The binder covers a largely hydrophobic surface of its target, a MIP18 family-like domain-containing protein from the Patescibacteria group, where a helix lies beside loops that carry acidic side chains. The binder is a nanobody, and both chains are numbered sequentially, without an antibody scheme. Every structure and binding outcome here comes from computation, with no experiment behind it.

Target sequence: MMTKQQVWDKLRKVIDPELKINIVDLGLVYKVTVGKKIHILMTLTSPGCPLAGMFEALVKHALKQLPRIDVDRDVQIELTFDPPWTSDMMSEAAKAELGF

Starting nanobody: QVQLVESGGGLVQAGGSLRLSCAASGRTFSSLNMGWFRQAPGKERDIVAAILYGIDFTYYADSVKGRFTISRDNAKNTVYLQMNSLKPEDTAVYYCNAFGFSFAGGLSYSSWGQGTQVTVSS

The predicted pose of the binder on its target:
């Protein structure tokens, strides 16, 4: 049985290649729910991103390392821009790293 | 400072195959994310496939998954798109792209080739 913490731990391994900070510390993951499916509610800072499909696939790719999971069947990624992302959503460590 | 030249486009009947090539010159090719995008008349340029640096990861848009294959040859500084089972809706100008991205910022930089036309007749 997959735990919420195991999902959060894998999401922390997804590194923004430009900022060199994981997507959880950047405040991009709003909610993780674990039931029959893993539901991940997350955002990007810019709506209408042409790479949104690739970003979802990258997040699912990171979860493939979880045992006994079929990410195409078991994981649902939902992108939202409500609420809009703000820099206050970053962890204190991420804010310090980026100079906020 | 990456220059990209696409080739291999043309006219092909539905069900046919084409292989696109993208030759890169300039700075370090092997450290770049590479992708293929396409633009049909009157439409936005859409990502088709990507191969990322530093991660064993390839991406395909749902509309081409199972039919198209992206690959790279770092020794030749070349990215390929093998397109099989072509459909009329695949008709577009195909662009090779070297790009950076941020989950926070989206597409952070982009170098494009001039494009190569693919026309699929029914």
């Amino acid at each position: 049985m997959m735990t919420k913490q195991q999902v959060w731990d894998k999401l922390r391994k997804v590194i923004d290649p430009e900022l060199k900070i994981n997507i959880v510390d950047l405040g991009l993951v709003y909610k993780v729910t674990v039931g029959k499916k893993i539901h991940i509610l997350m955002t990007l800072t810019s709506p209408g991103c042409p790479l949104a499909g690739m970003f979802e696939a990258l997040v699912k790719h990171a979860l493939k390392q979880l045992p006994r999971i079929d990410v195409d069947r078991d994981v649902q990624i939902e992108l939202t821009f409500d609420p809009p992302w703000t820099s206050d959503m970053m962890s204190e460590a991420a804010k310090a790293e980026l100079g906020f | 400072q990456v220059q990209l030249v696409e080739s291999g486009g043309g006219l092909v009947q539905a069900g046919g195959s084409l292989r696109l090539s993208c030759a890169a010159s300039g700075r370090t090719f092997s450290s770049l994310n590479m992708g293929w995008f396409r633009q049909a008349p009157g439409k936005e340029r859409d990502i088709v496939a990507a191969i990322l640096y530093g991660i064993d990861f390839t991406y395909y848009a749902d509309s081409v998954k199972g039919r198209f294959t992206i690959s790279r040859d770092n020794a030749k500084n070349t990215v390929y798109l093998q397109m099989n089972s072509l459909k009329p809706e695949d008709t577009a100008v195909y662009y090779c792209n070297a790009f950076g991205f941020s989950f926070a910022g989206g597409l952070s930089y982009s170098s494009w080739g001039q494009g190569t036309q693919v026309t699929v007749s029914s």

At the start, the nanobody's CDR2 residues Leu52, Phe57 and Tyr59 lie along the target helix from Gly53 to His61. In CDR3, Phe101 and Phe103 meet that helix and the neighbouring loops, while Ser102 and the backbones of residues 103 and 104 hydrogen-bond to target Asp16. Each step modifies the working design, the best so far.

Step 1 changes phenylalanine 101 to asparagine and phenylalanine 103 to tyrosine, and predicted binding is weaker. Asn101 gives up the packing against target Leu51, Met54, Phe55 and Leu58, while Tyr103 loses target Val14, Ile23, Leu58 and the backbone bond to Asp16. Reduced hydrophobic burial is a likely cause, though the two substitutions cannot be judged separately.

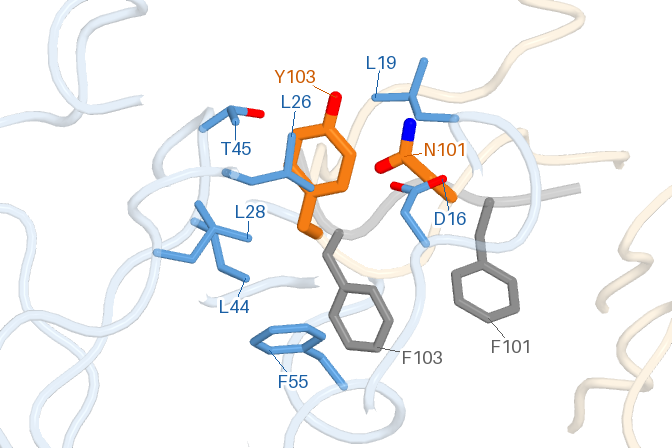
Phenylalanine 101 to asparagine and phenylalanine 103 to tyrosine, with old side chains gray, new ones orange and target residues, including Asp16, Leu19 and Phe55, blue. Here and below, any dashes link polar atoms that lie close in one sampled model; the text goes by what most predictions agree on, which may be fewer bonds.

Step 2 takes phenylalanine 101 to tyrosine alone. By the model, this nanobody is more likely to bind, and it becomes the working design. The ring keeps target Pro17, Met54, Phe55 and Leu58, while target Leu51 now meets framework Ile47 instead. Binder Ser108 lets go of target Glu18. These contacts do not readily explain the gain.

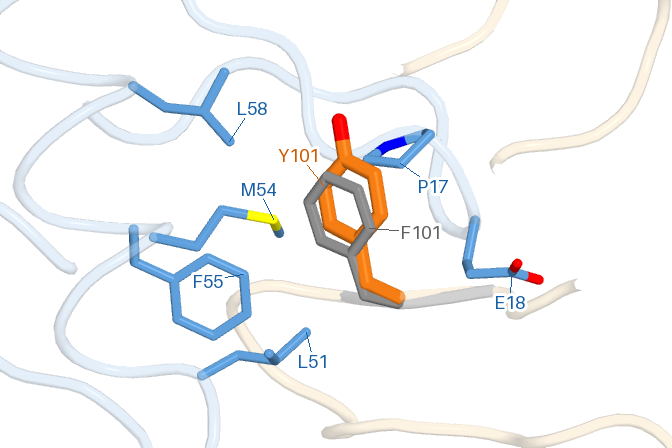
Phenylalanine 101 to tyrosine, among target Pro17, Met54, Phe55 and Leu58.

In step 3, tyrosine 101 to lysine makes predicted binding far weaker. The model finds no reliable placement for the nanobody, so new contacts cannot be read. A flexible, charged side chain presumably suits this nonpolar patch poorly.

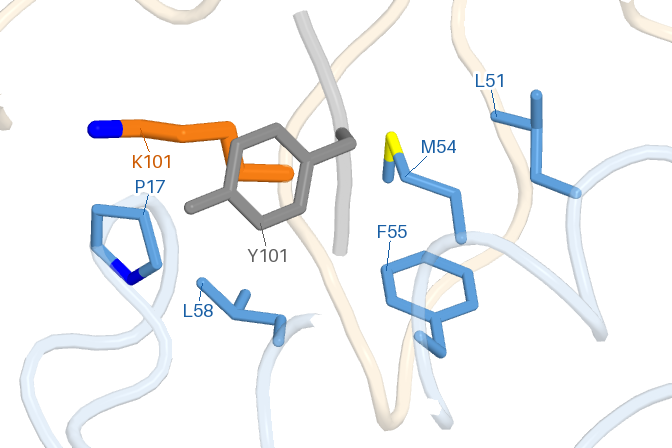
Tyrosine 101 to lysine, with target Pro17, Met54, Phe55 and Leu58.

Step 4 pairs alanine 50 to serine in CDR2 with glycine 105 to isoleucine in CDR3, leaving predicted binding about the same. Before and after, position 50 only grazes target Met54 and position 105 only grazes target Thr45, which may be why they matter little. Neither substitution is kept.

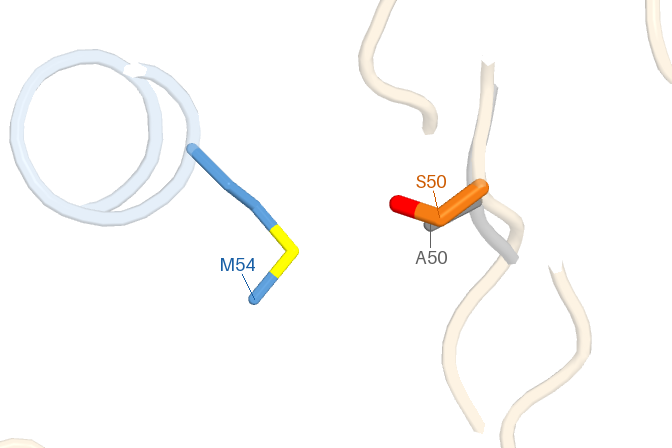
Alanine 50 to serine, beside target Met54.

With tyrosine 101 to histidine in step 5, the nanobody is far less likely to bind, by the model. Histidine retains target Pro17, Met54 and Phe55 but no longer reaches Leu58. Its smaller, more polar ring may cover the patch less well, although that hardly accounts for so large a drop.

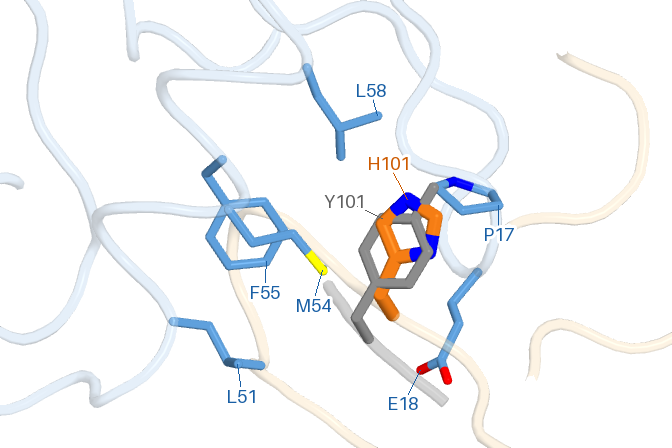
Tyrosine 101 to histidine, with target Pro17, Met54, Phe55 and Leu58.

Step 6 turns glycine 100 to tyrosine in CDR3, and predicted binding is essentially unchanged. The new ring rests against target Glu18, which glycine scarcely reaches. Leaning on a charged side chain probably adds little hydrophobic burial, and the working design keeps Gly100.

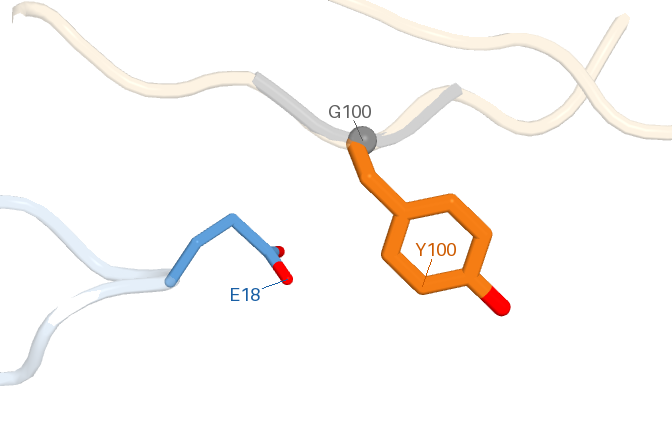
Glycine 100 to tyrosine, beside target Glu18.

Serine 102 to asparagine, in step 7, weakens predicted binding. Serine hydrogen-bonds to target Asp16, whereas the longer asparagine bonds to Glu18. Binder Ala104 also loses its backbone bond to Asp16, though it gains packing against target Thr45. The bonds around Asp16 appear to be worth more than their replacements.

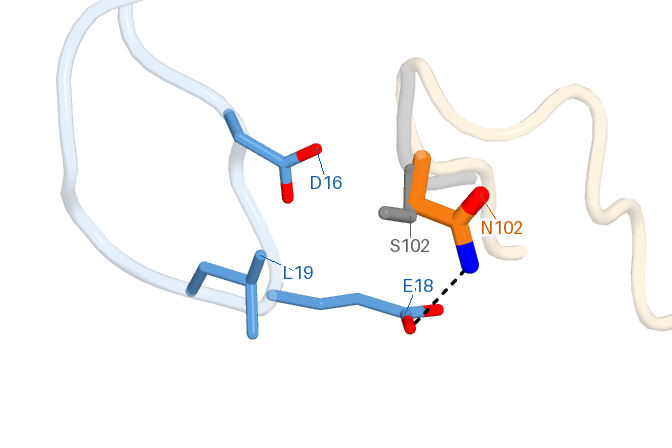
Serine 102 to asparagine, near target Asp16, Glu18 and Leu19.

Step 8 changes phenylalanine 103 to aspartate, and predicted binding is far weaker. The ring sits among target Val14, Ile23, Phe55 and Leu58, but aspartate makes no lasting contact. The nanobody shifts, and its Tyr101 leaves target Pro17 and Met54. A negative charge is probably costly in a hydrophobic pocket next to target Asp16.

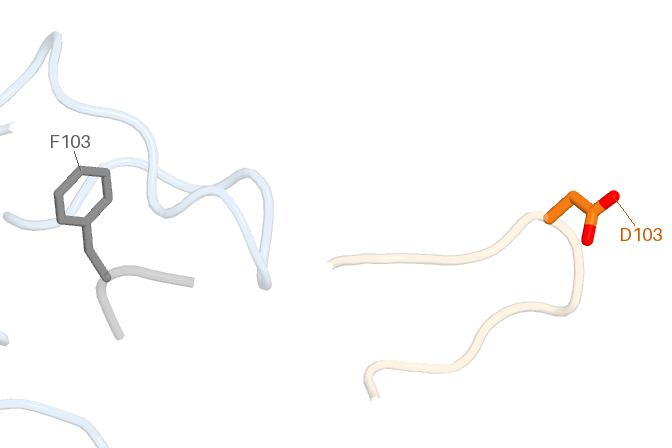
Phenylalanine 103 to aspartate, with the old binder laid onto the new pose.

In step 9, serine 102 to arginine leaves the nanobody less likely to bind, by the model. Arginine forms a salt bridge with target Glu18 and still touches Asp16, but no longer hydrogen-bonds to it. Pairing charges apparently does not repay the loss of serine's short, well-placed hydroxyl.

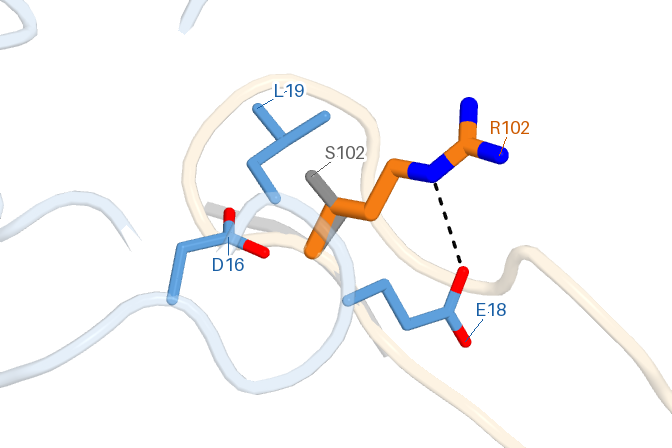
Serine 102 to arginine, near target Asp16, Glu18 and Leu19.

Step 10, alanine 104 to histidine, gives weaker predicted binding. The backbone bonds to target Asp16 and Thr45 survive, and the ring adds packing against target Leu19, Thr45 and Trp85. The contacts alone do not explain the loss; partly burying a polar ring may cost more than it returns.

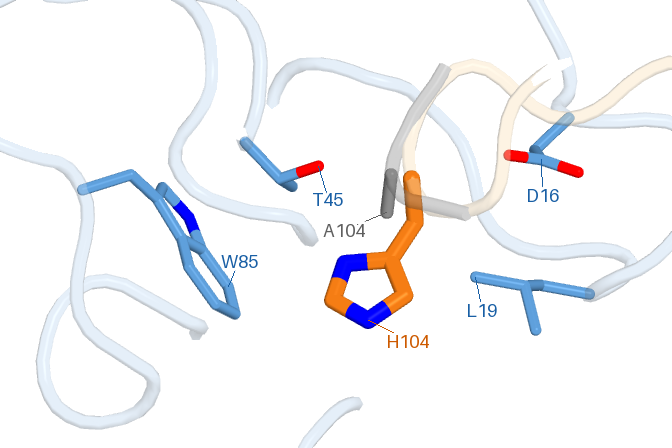
Alanine 104 to histidine, with target Asp16, Leu19, Thr45 and Trp85.

Step 11 takes phenylalanine 103 to serine, and the model rates binding less likely. Ser103 hydrogen-bonds to target Asp16 and, through its backbone, to Thr45. It keeps target Phe55 but loses Val14, Ile23 and Leu58, and binder Leu52 also parts from Leu58. Extra polar bonds seem a poor exchange for a filled pocket.

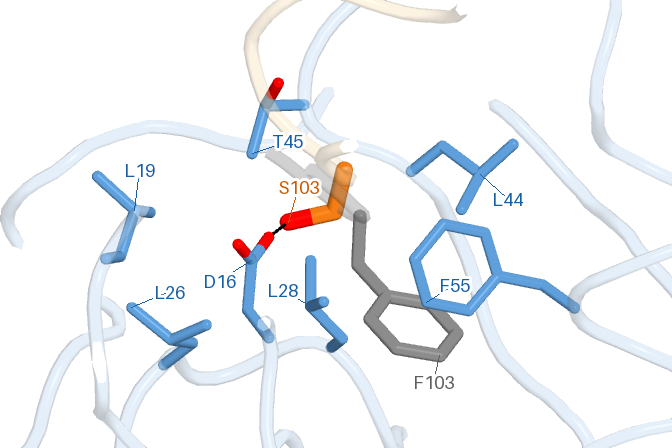
Phenylalanine 103 to serine, with target Asp16, Thr45 and Phe55.

When step 12 changes tyrosine 101 to leucine, predicted binding weakens. Leucine holds target Pro17 and gains a backbone bond to Glu18, but loses Met54, Phe55 and Leu58. Binder Tyr59 and Phe99 lose helix contacts too. Hydrophobicity alone appears insufficient here without the reach of a broad ring.

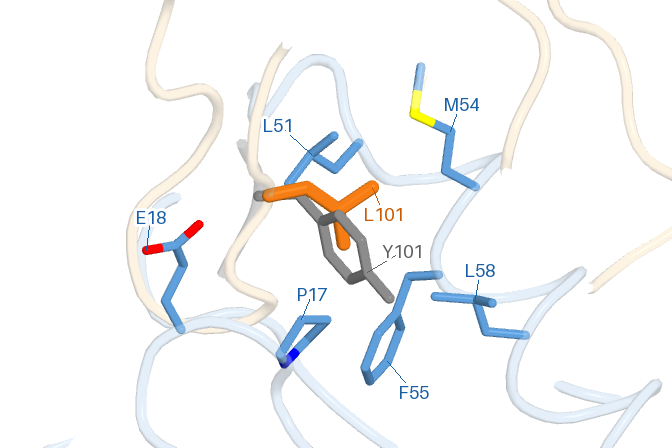
Tyrosine 101 to leucine, with target Pro17, Glu18, Met54 and Phe55.

Step 13 is serine 102 to phenylalanine, which is less likely to bind, by the model. The nanobody moves, setting the ring against target Leu19, Leu26, Thr45 and Trp85, and backbone bonds to Asp16 and Thr45 replace serine's side-chain bond. The cost may fall on its neighbours: binder Tyr101 loses target Met54, and binder Phe103 loses target Val14 and its bond to Asp16.

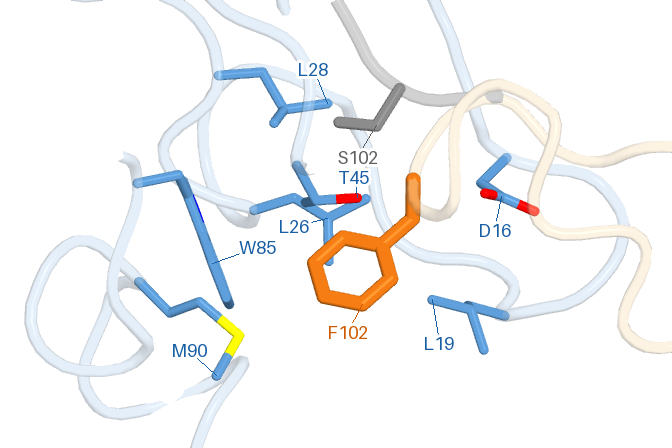
Serine 102 to phenylalanine, with the old binder laid onto the new pose, near target Leu19, Leu26, Thr45 and Trp85.

In step 14, phenylalanine 103 to tryptophan strengthens predicted binding and enters the working design. Tryptophan keeps the old contacts, including the backbone bond to target Asp16, and also reaches target Leu28, Met42 and Val59. The larger ring probably fills hydrophobic space that phenylalanine leaves empty.

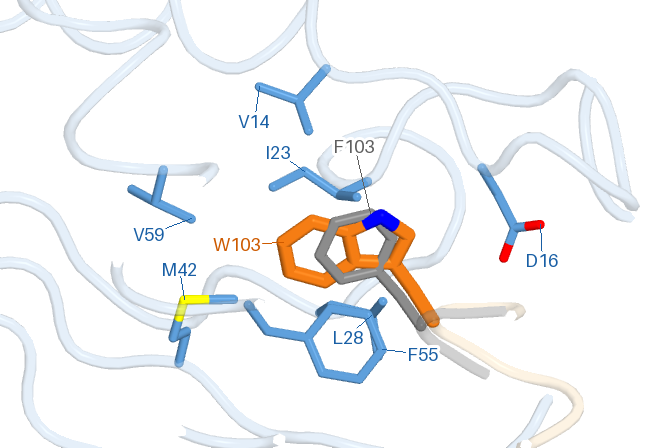
Phenylalanine 103 to tryptophan, among target Val14, Ile23, Leu28, Met42, Phe55 and Val59.

Step 15 changes alanine 104 to valine, and the nanobody is more likely to bind, by the model. Valine nestles against target Leu19, Leu26, Thr45 and Trp85, keeping the backbone bond to Thr45 while losing that to Asp16. A compact, nonpolar branch seems to suit this patch better than histidine's polar ring. Val104 is carried forward.

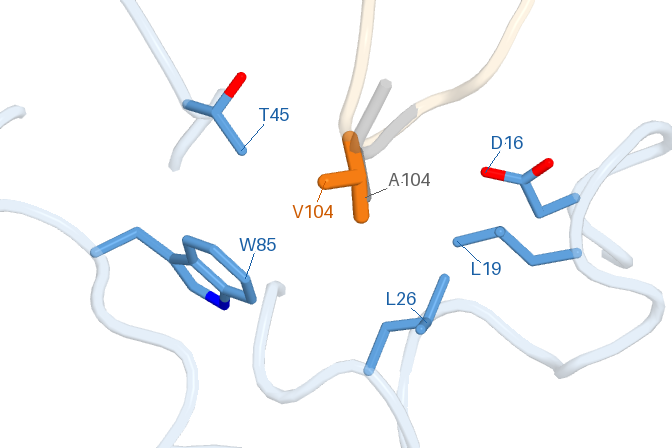
Alanine 104 to valine, with target Leu19, Leu26, Thr45 and Trp85.

Step 16 combines glycine 100 to arginine with leucine 107 to isoleucine, both in CDR3. Predicted binding is stronger, and both are kept. Arg100 lies against target Glu18 without a modelled salt bridge, and Ile107 touches target Leu51 as leucine does. Charge complementarity or a closer fit could help, but neither substitution is tested alone.

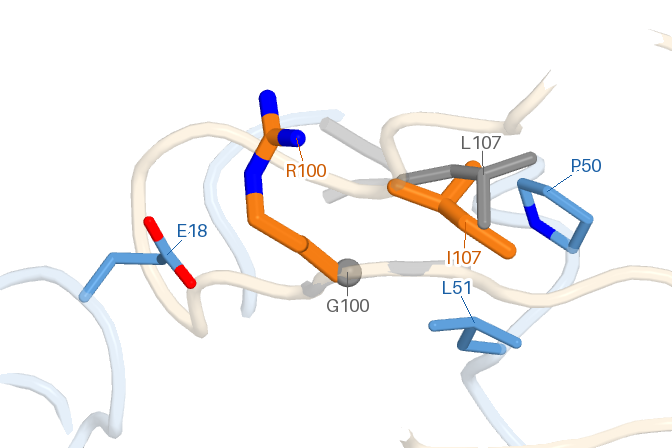
Glycine 100 to arginine and leucine 107 to isoleucine, with target Glu18, Pro50 and Leu51.

Arginine 100 to glutamine, in step 17, leaves predicted binding about level. Glutamine only brushes target Glu18, and target Leu51 trades its contact with binder Tyr101 for binder Ile47 and Phe99. This suggests that the positive charge is not essential. The working design keeps Arg100.

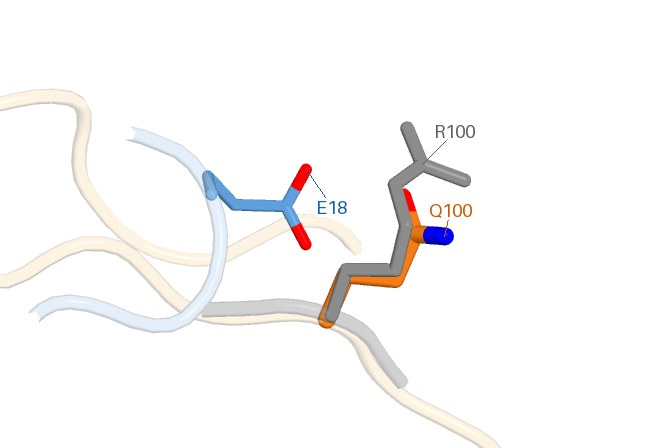
Arginine 100 to glutamine, beside target Glu18.

The best design overall comes from step 16 and carries Arg100, Tyr101, Trp103, Val104 and Ile107. Its predicted binding is far stronger than the starting nanobody's, and its interface is modelled with confidence.

Final nanobody: QVQLVESGGGLVQAGGSLRLSCAASGRTFSSLNMGWFRQAPGKERDIVAAILYGIDFTYYADSVKGRFTISRDNAKNTVYLQMNSLKPEDTAVYYCNAFRYSWVGGISYSSWGQGTQVTVSS

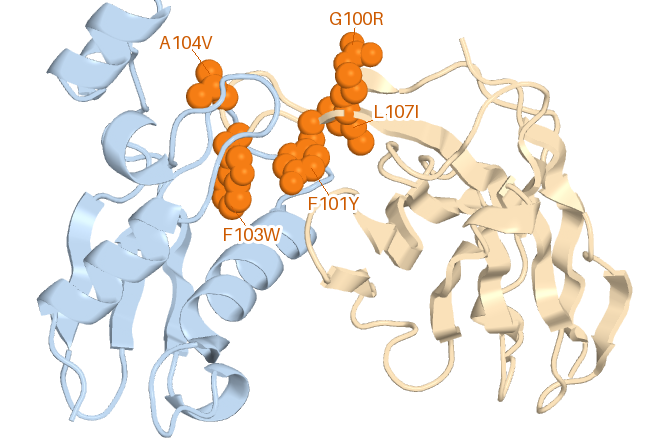
The whole final complex, with the target pale blue, the binder pale orange and side chains that differ from the start as orange spheres.

The predictions favor a binder whose interface centres on CDR3 positions 101 to 104. Position 101 needs a broad aromatic ring, tyrosine being the best tried, across target Pro17, Met54, Phe55 and Leu58. Position 102 does best as serine, hydrogen-bonded to target Asp16. Position 103 prefers tryptophan, reaching into the hydrophobic pocket toward target Leu28, Met42 and Val59, and position 104 prefers a compact hydrophobe such as valine against target Leu19, Leu26 and Trp85. The binder's Leu52, Phe57 and Tyr59 cover the helix, though no step varies them, while position 100 tolerates quite different side chains.

The predictions disfavor lysine, histidine or leucine at 101, bulkier replacements for serine at 102, small polar or acidic residues at 103, and histidine at 104. On this surface, a new hydrogen bond or salt bridge is not expected to help if it costs aromatic packing or the bond between binder Ser102 and target Asp16.